Client: My target is a DUF309 domain-containing protein from Bacillales: MYPQAYIDYLAEFHGARDYFECHEILEDHWKKDPPGERKLHWVGLIQLAVALYHQRRNNFAGAERLMANSIRILASEKDAVESLGLDYSRFIELLRRTHQKIEAHSPYESIMLPIADEALIKACRKQCEKKSYEWGANAAPDAFIIDKHRLRDRTEVIAERDKQIKRRKKSRG

My starting design is this 68-residue minibinder: NDRIMDVLIKLSQRPDMYDLNDDEIEEVVREIAREEGLSDEETEEVIKIFLKYKGSGSFSKFLFEYLE

Structure prediction before any mutation:
Amino acid sequence: MYPQAYIDYLAEFHGARDYFECHEILEDHWKKDPPGERKLHWVGLIQLAVALYHQRRNNFAGAERLMANSIRILASEKDAVESLGLDYSRFIELLRRTHQKIEAHSPYESIMLPIADEALIKACRKQCEKKSYEWGANAAPDAFIIDKHRLRDRTEVIAERDKQIKRRKKSRG
Amino acid sequence: NDRIMDVLIKLSQRPDMYDLNDDEIEEVVREIAREEGLSDEETEEVIKIFLKYKGSGSFSKFLFEYLE
């Protein structure tokens, strides 16, 4: 029913809180379609995750811009949002409240997207179990996830092997 | 520069940007930059950014590095 990439996105979003990985997952999914078939709602969800990534890093200017654009896209995509198993009204309200917090330079707090379809919740929980994630985690992730855009790049110089991730080097901004 | 950021975000969400060659990227960037009132210098900076990230395979990756 739902694309596996969307389930994976939701598991990263609500489990590891790995918003960089959220972006990677959906960008790859979105790019696989021909340009005329690429759906704008994937871009809206990508920018939502990236906005939270920046908020958590206290980059409020970047977070604000991305959240504003994510809301513009997703508010215009009601049918798509509902087809993704989300409660449209509660979803848009949550994003607008989050945007207001970003404008106020409020510190990051985790959010839960309002999934209305219990079958989707069950699929996401199963994916979280597979990855050893806690669905709905509130704890701050480790520094690797918070700074992943820099730390992952340094780690990937040593290759795609499991050992490189464990030997990662601090990135320089 | 706020205008450069707004243009970069707008360009990064276009469904066709990942399939354009370098000349087509320049054409699209110049069109949008003109509409948004960017200077020639600002426009060249945007082109440079997108051509750089085309080589990486992810135009949206700049969203993690270039935003303040």
């Amino acid at each position: 029913m739902y694309p596996q990439a969307y389930i994976d996105y939701l598991a990263e979003f609500h489990g590891a809180r790995d918003y960089f990985e959220c972006h990677e997952i959906l960008e790859d999914h979105w790019k696989k379609d021909p340009p005329g078939e690429r759906k704008l709602h994937w871009v809206g969800l990508i920018q939502l995750a990236v906005a939270l990534y920046h908020q958590r890093r206290n980059n409020f200017a970047g977070a604000e811009r991305l959240m504003a654009n994510s809301i513009r896209i997703l508010a215009s995509e009601k049918d798509a949002v509902e087809s993704l198993g989300l409660d449209y009204s509660r979803f848009i309200e949550l994003l607008r409240r989050t945007h207001q917090k970003i404008e106020a330079h409020s510190p990051y707090e985790s959010i839960m997207l309002p999934i209305a379809d219990e079958a989707l919740i069950k699929a996401c929980r199963k994916q979280c179990e597979k990855k050893s994630y806690e669905w709905g985690a509130n704890a701050a992730p480790d520094a690797f996830i918070i700074d992943k855009h820099r730390l992952r790049d340094r780690t990937e110089v040593i290759a795609e092997r499991d050992k490189q991730i464990k030997r990662r080097k601090k990135s320089r901004g | 520069n706020d205008r450069i950021m707004d243009v970069l975000i707008k360009l990064s969400q276009r469904p066709d940007m990942y399939d354009l060659n370098d000349d087509e990227i320049e054409e699209v960037v110049r069109e949008i930059a003109r509409e948004e009132g960017l200077s020639d210098e600002e426009t060249e900076e945007v082109i440079k950014i997108f051509l750089k990230y085309k080589g990486s395979g992810s135009f949206s990756k700049f969203l993690f590095e270039y935003l303040e």

How does it sit on the target?

Consultant: Every structure and outcome here is a prediction; nothing is measured. The binder's Phe64, in helix 5, nestles among target Phe20, His23, Val50, Tyr53 and His149, while its Leu63 and Leu67 cover target Leu66. The loop before that helix hydrogen-bonds to target His23, Glu27 and Lys31. Binder helix 1 lies along target Arg65 and Asn69, and helix 2 meets target Trp30, Pro35 and Arg38.

Client: Take each step against the incumbent, the best binder so far. Does combining Asp6 to Ala, Tyr18 to Arg and Phe64 to His sacrifice binding strength?

Consultant: Yes, predicted strength falls sharply. In the incumbent, Asp6 pairs with target Arg65, Tyr18 rests against target Trp30 and Lys31, and Phe64 fills the largely aromatic pocket. The variant cannot be placed reliably, so its contacts are unknown, and no single mutation takes the blame.

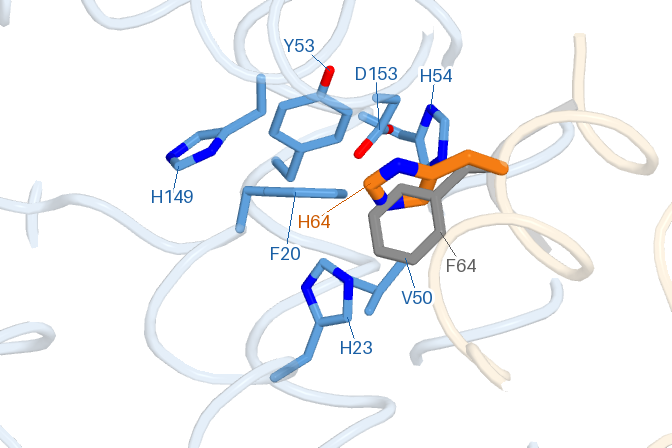
Phe64 to His, with the old side chain gray, the new one orange and target residues, including Phe20, Val50 and Tyr53, blue. In every panel, a dashed line is a polar contact in that particular model; the text follows the consensus of the predictions, so the two can differ.

Client: Does Glu65 to Asp strengthen or weaken the complex?

Consultant: It does neither in the model. Glu65, in helix 5, sits near the like-charged target Asp153; the shorter Asp just grazes target His149. Any relief from repulsion seems too small to matter, so Glu stays.

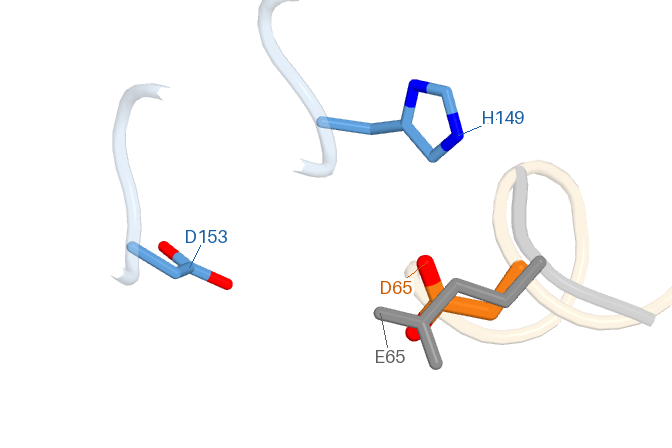
Glu65 to Asp, with target His149 and Asp153.

Client: Before I put Phe64 to Trp on the order sheet, does it hurt binding?

Consultant: Yes, predicted binding suffers. Trp touches the same pocket residues, but binder Lys61 loses its salt bridge to target Asp153. The larger ring may nudge helix 5 out of position.

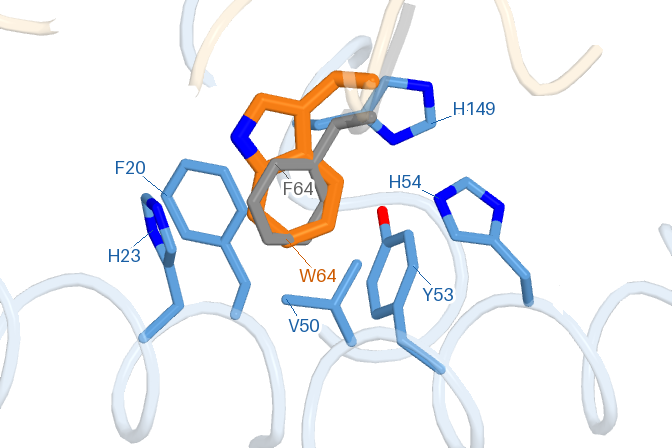
Phe64 to Trp, among target Phe20, His23, Val50, Tyr53 and His149.

Client: Do Phe59 to Ile and Ser60 to Thr weaken the interaction?

Consultant: No, the modelled interaction tightens, and this becomes the incumbent. Both sit in the loop before helix 5. Thr60 keeps serine's hydrogen bonds to target His23 and Glu27 and adds packing against that glutamate, plausibly through its extra methyl group. Ile59, like Phe, only brushes target Glu27, though either mutation could contribute.

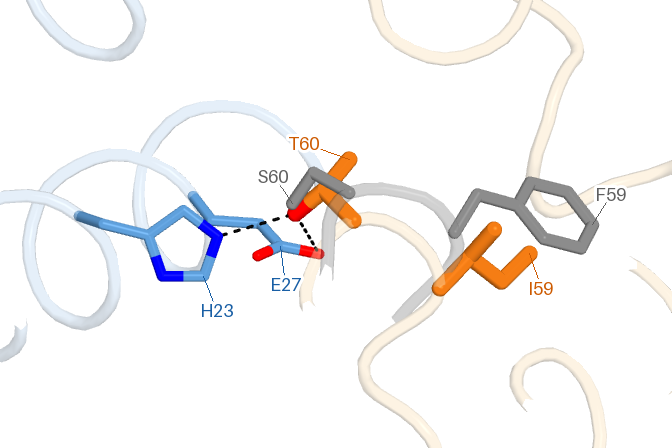
Ser60 to Thr and Phe59 to Ile, with target His23 and Glu27.

Client: Do Ile59 to Asn, Phe64 to Val and Leu67 to Ser sacrifice strength?

Consultant: Yes, a great deal is predicted to go. Val64 reaches the same pocket residues with less bulk, and Ser67 gives up leucine's packing against target Gly62 and Leu66. Asn59 gains contact with target Glu27 and Trp30, but binder Met17 and Tyr18 leave that tryptophan. Reduced hydrophobic burial is a likely cause.

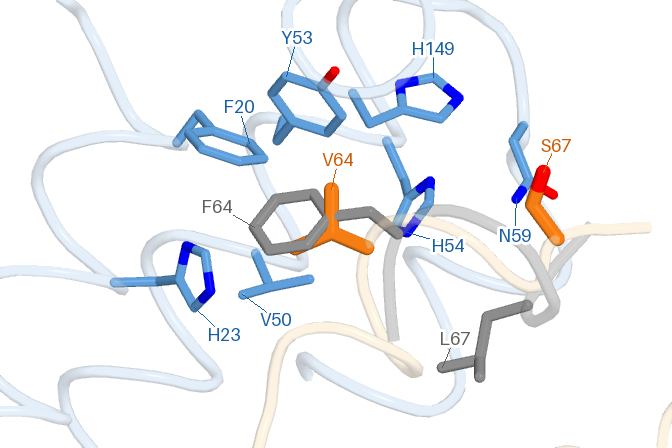
Phe64 to Val and Leu67 to Ser, with target Phe20, Tyr53, His54 and Asn59.

Client: Does Asp2 to Gln strengthen or weaken the complex?

Consultant: Neither, by the prediction, so Asp stays. This helix 1 position still lies against target Arg65 but loses the salt bridge, which suggests that bridge is worth little.

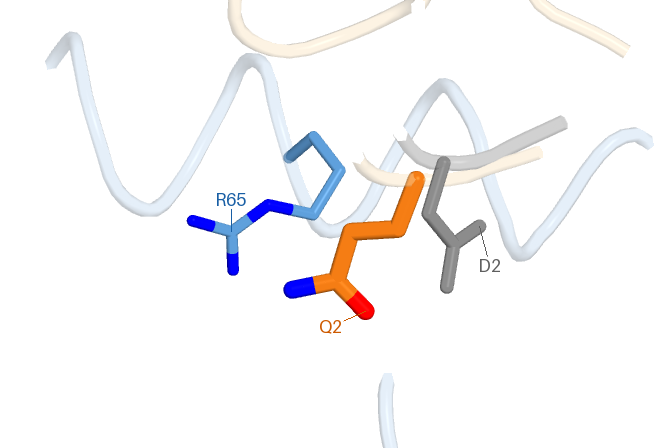
Asp2 to Gln, beside target Arg65.

Client: Before I order Gln13 to His with Phe64 to Asp, do they hurt binding?

Consultant: Yes, computed binding suffers badly, and the binder docks differently. His13 trades glutamine's hydrogen bond to target Asn69 for contact with target Ile46 and Gln47. Asp64 leaves the pocket and pairs with target Arg72. Burying a carboxylate among nonpolar groups is costly, which may drive the move.

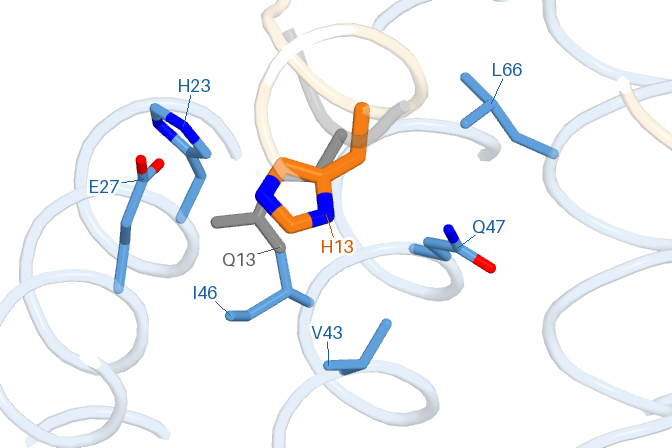
Gln13 to His near target Ile46 and Gln47, with the old binder overlaid on the new pose.

Client: Does Asp2 to Ser weaken the interaction?

Consultant: No, it is predicted to tighten, and Ser2 joins the incumbent. Serine gives up the salt bridge and hardly reaches target Arg65. Elsewhere, binder Lys61 leaves the like-charged target Arg152 and pairs with target Glu24. Since Gln also removes the charge without benefit, small size may matter, though the local contacts don't explain the gain.

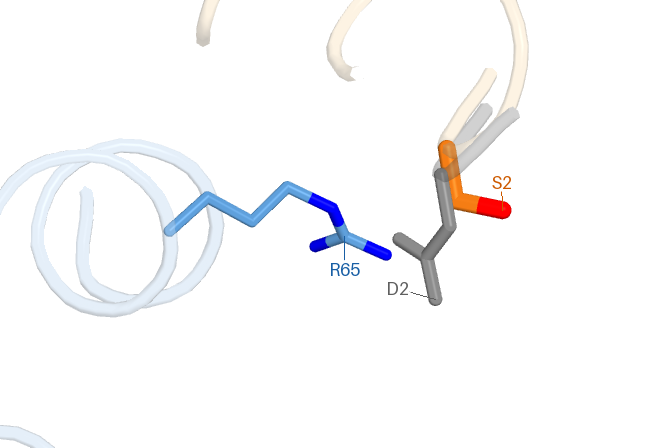
Asp2 to Ser, beside target Arg65.

Client: Do Asp19 to Tyr, Lys54 to Gln and Glu68 to Asn sacrifice strength?

Consultant: Yes, the expected loss is large, and no dependable arrangement emerges. In the incumbent, Asp19 in helix 2 forms a salt bridge with target Arg38, and the terminal Glu68 forms one with target Arg57; Lys54 has no lasting target contact. Removing both acids plausibly does the damage.

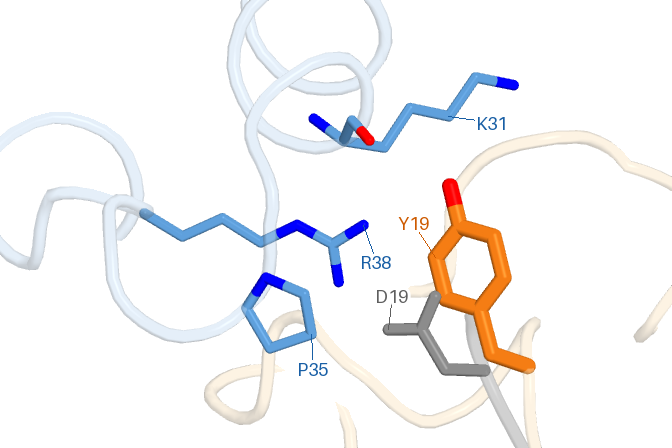
Asp19 to Tyr near target Lys31, Pro35 and Arg38, with the variant overlaid on the earlier pose.

Client: Do Gln13 to Phe and Asp19 to Glu strengthen or weaken the complex?

Consultant: They weaken it greatly in the model. Phe13 lies against target Val43, Ile46 and Gln47 but cannot make glutamine's hydrogen bond to target Asn69, which binder Ile9 also stops touching. Glu19 keeps aspartate's contacts with target Pro35 and Arg38. A disturbed helix 1 could explain it, but the longer acid may share the blame.

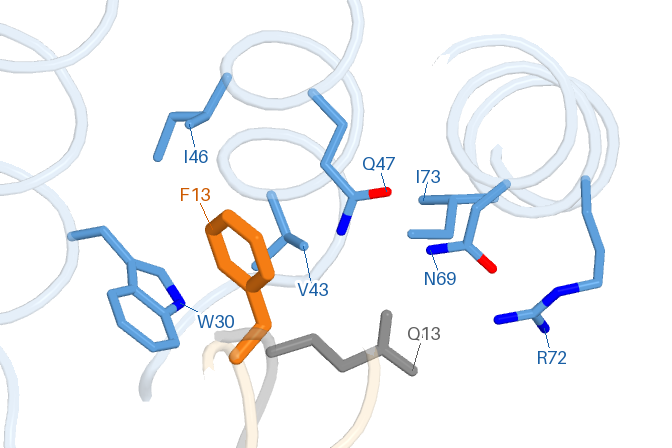
Gln13 to Phe, with target Val43, Ile46, Gln47 and Asn69.

Client: Before I order Asp6 to Asn, Arg14 to Asp and Ser56 to Lys, do they hurt binding?

Consultant: No, they are predicted to help, and all three enter the incumbent. Asn6 loses the salt bridge to target Arg65, loop residue 14 still only skims target Trp30, and residue 56 in helix 4 remains without a stable partner. Binder Pro15 shifts its packing from target Pro35 to Trp30 and Arg38, and binder Tyr18 also reaches that arginine, although binder Ser12 and Met17 lose contacts. Helix 2 may be seated better, but the credit cannot be divided.

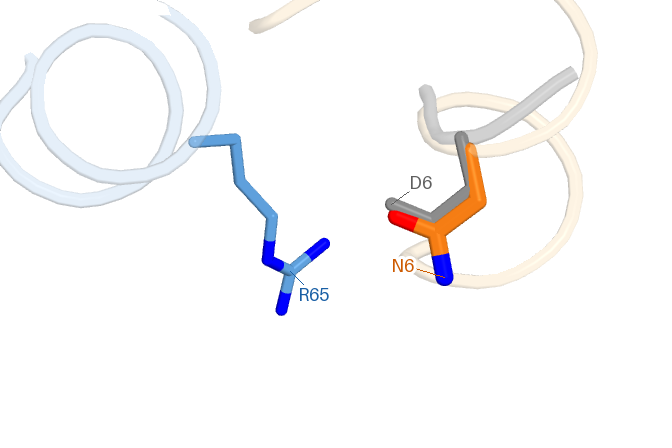
Asp6 to Asn, beside target Arg65.

Client: Do Asp19 to Glu and Glu68 to Gln weaken the interaction?

Consultant: Yes, severely, as computed. Glu19 still pairs with target Arg38, but binder Pro15 and Tyr18 lose some packing nearby. Gln68 exchanges the salt bridge with target Arg57 for hydrogen bonds to target His149 and Arg150. Either the added length at 19 or the missing charge at 68 could be responsible.

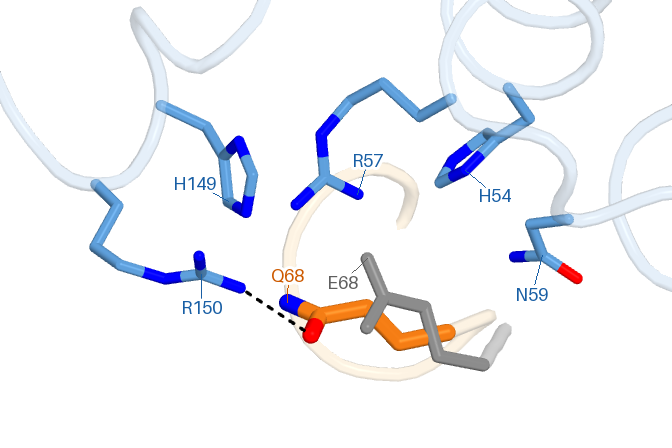
Glu68 to Gln, with target Arg57, His149 and Arg150.

Client: Do Tyr18 to Phe and Leu67 to Val sacrifice strength?

Consultant: No, predicted strength is preserved, and the incumbent stays. Phe18 loses the hydrogen bond to target Glu27 but retains the ring's packing. Val67 still covers target Gly62 and Leu66 and adds target Arg65. A ring at 18 and a hydrophobic group at 67 appear sufficient, unless opposing effects cancel.

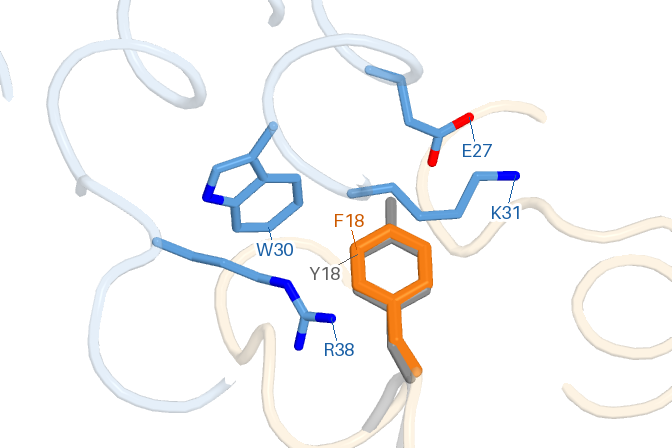
Tyr18 to Phe, with target Glu27, Trp30, Lys31 and Arg38.

Client: Do Asp19 to Glu, Lys61 to Gly and Glu68 to Gln strengthen or weaken the complex?

Consultant: The modelled complex is much weaker. Gly61 loses lysine's packing against target Phe20 and His23 and its salt bridge to target Glu24; glycine also tends to destabilize helices. Gln68 lets go of target Arg57, while Glu19 keeps its partners. Those two already fare badly together, so glycine's own cost is unclear.

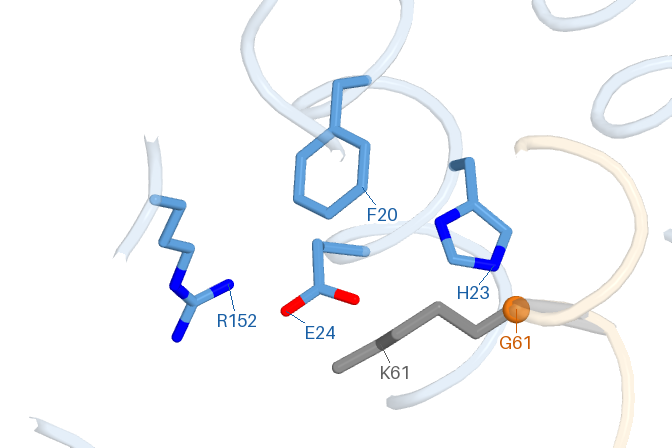
Lys61 to Gly, with target Phe20, His23 and Glu24.

Client: Before I order Ile59 to Asp, Leu63 to Arg and Phe64 to His, do they hurt binding?

Consultant: Yes, expected binding drops steeply, and the binder sits differently. Residue 59 leaves target Glu27 and Trp30 for a glancing contact with target Arg65. Residues 63 and 64, formerly against target Leu66 and in the pocket, hold nothing consistently. Charged and polar replacements probably suit these nonpolar surfaces poorly.

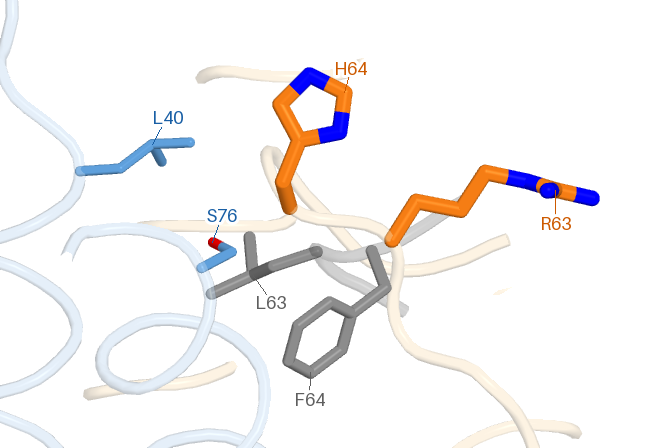
Phe64 to His and Leu63 to Arg, with target Leu40 and Ser76 and the old binder overlaid on the new pose.

Client: Do Ser2 to Ala and Lys48 to Ala weaken the interaction?

Consultant: No, the predicted interaction is essentially unaffected, and the incumbent stands. Ala2, like Ser, scarcely meets target Arg65, consistent with a small residue sufficing. Residue 48, in helix 4, has no persistent target contact either way.

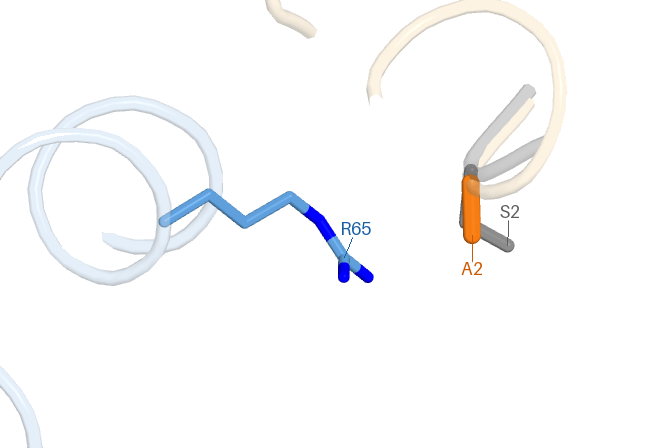
Ser2 to Ala, beside target Arg65.

Client: Does Leu63 to Ile sacrifice strength?

Consultant: Yes, the predicted loss is large. Ile keeps the backbone hydrogen bond to target His54 and the contact with target Leu66, even adding target Val50. However, binder Ile9 comes away from target Leu66 and Asn69. Branching closer to the backbone may upset how helices 1 and 5 share this surface.

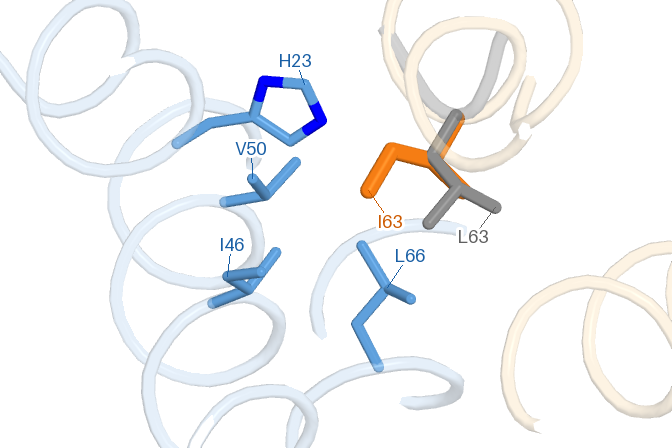
Leu63 to Ile, with target His23, Ile46, Val50 and Leu66.

Client: Which design comes out best?

Consultant: This incumbent: NSRIMNVLIKLSQDPDMYDLNDDEIEEVVREIAREEGLSDEETEEVIKIFLKYKGKGSITKFLFEYLE

It carries Asp2 to Ser, Asp6 to Asn, Arg14 to Asp, Ser56 to Lys, Phe59 to Ile and Ser60 to Thr. It is predicted to bind far better than the start, with a confidently modelled interface.

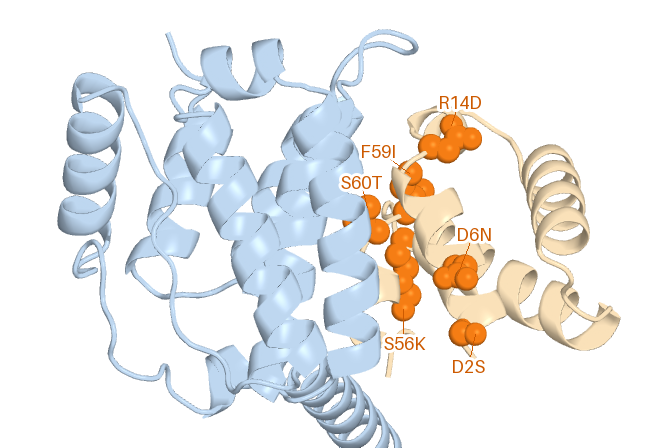
The whole final complex, with the target pale blue, the binder pale orange and side chains that differ from the start as orange spheres.

Client: What does this target want from a binder?

Consultant: The predictions favor a precisely shaped hydrophobic center: Phe64 in the target's aromatic pocket and Leu63 against target Leu66, flanked by binder Ile9 and Leu or Val at 67. They also favor Ile59 with Thr60 beside target Glu27, an aromatic ring at 18 against target Trp30, and a small residue at 2. Salt bridges to target Arg65 look dispensable.

Around the edge, they favor keeping binder Gln13, Asp19, Lys61 and Glu68, paired respectively with target Asn69, Arg38, Glu24 and Arg57, although that evidence comes from combined mutations. They argue against disrupting those pairs, putting polar or charged groups in the center, or reshaping it, even as mildly as Phe64 to Trp or Leu63 to Ile.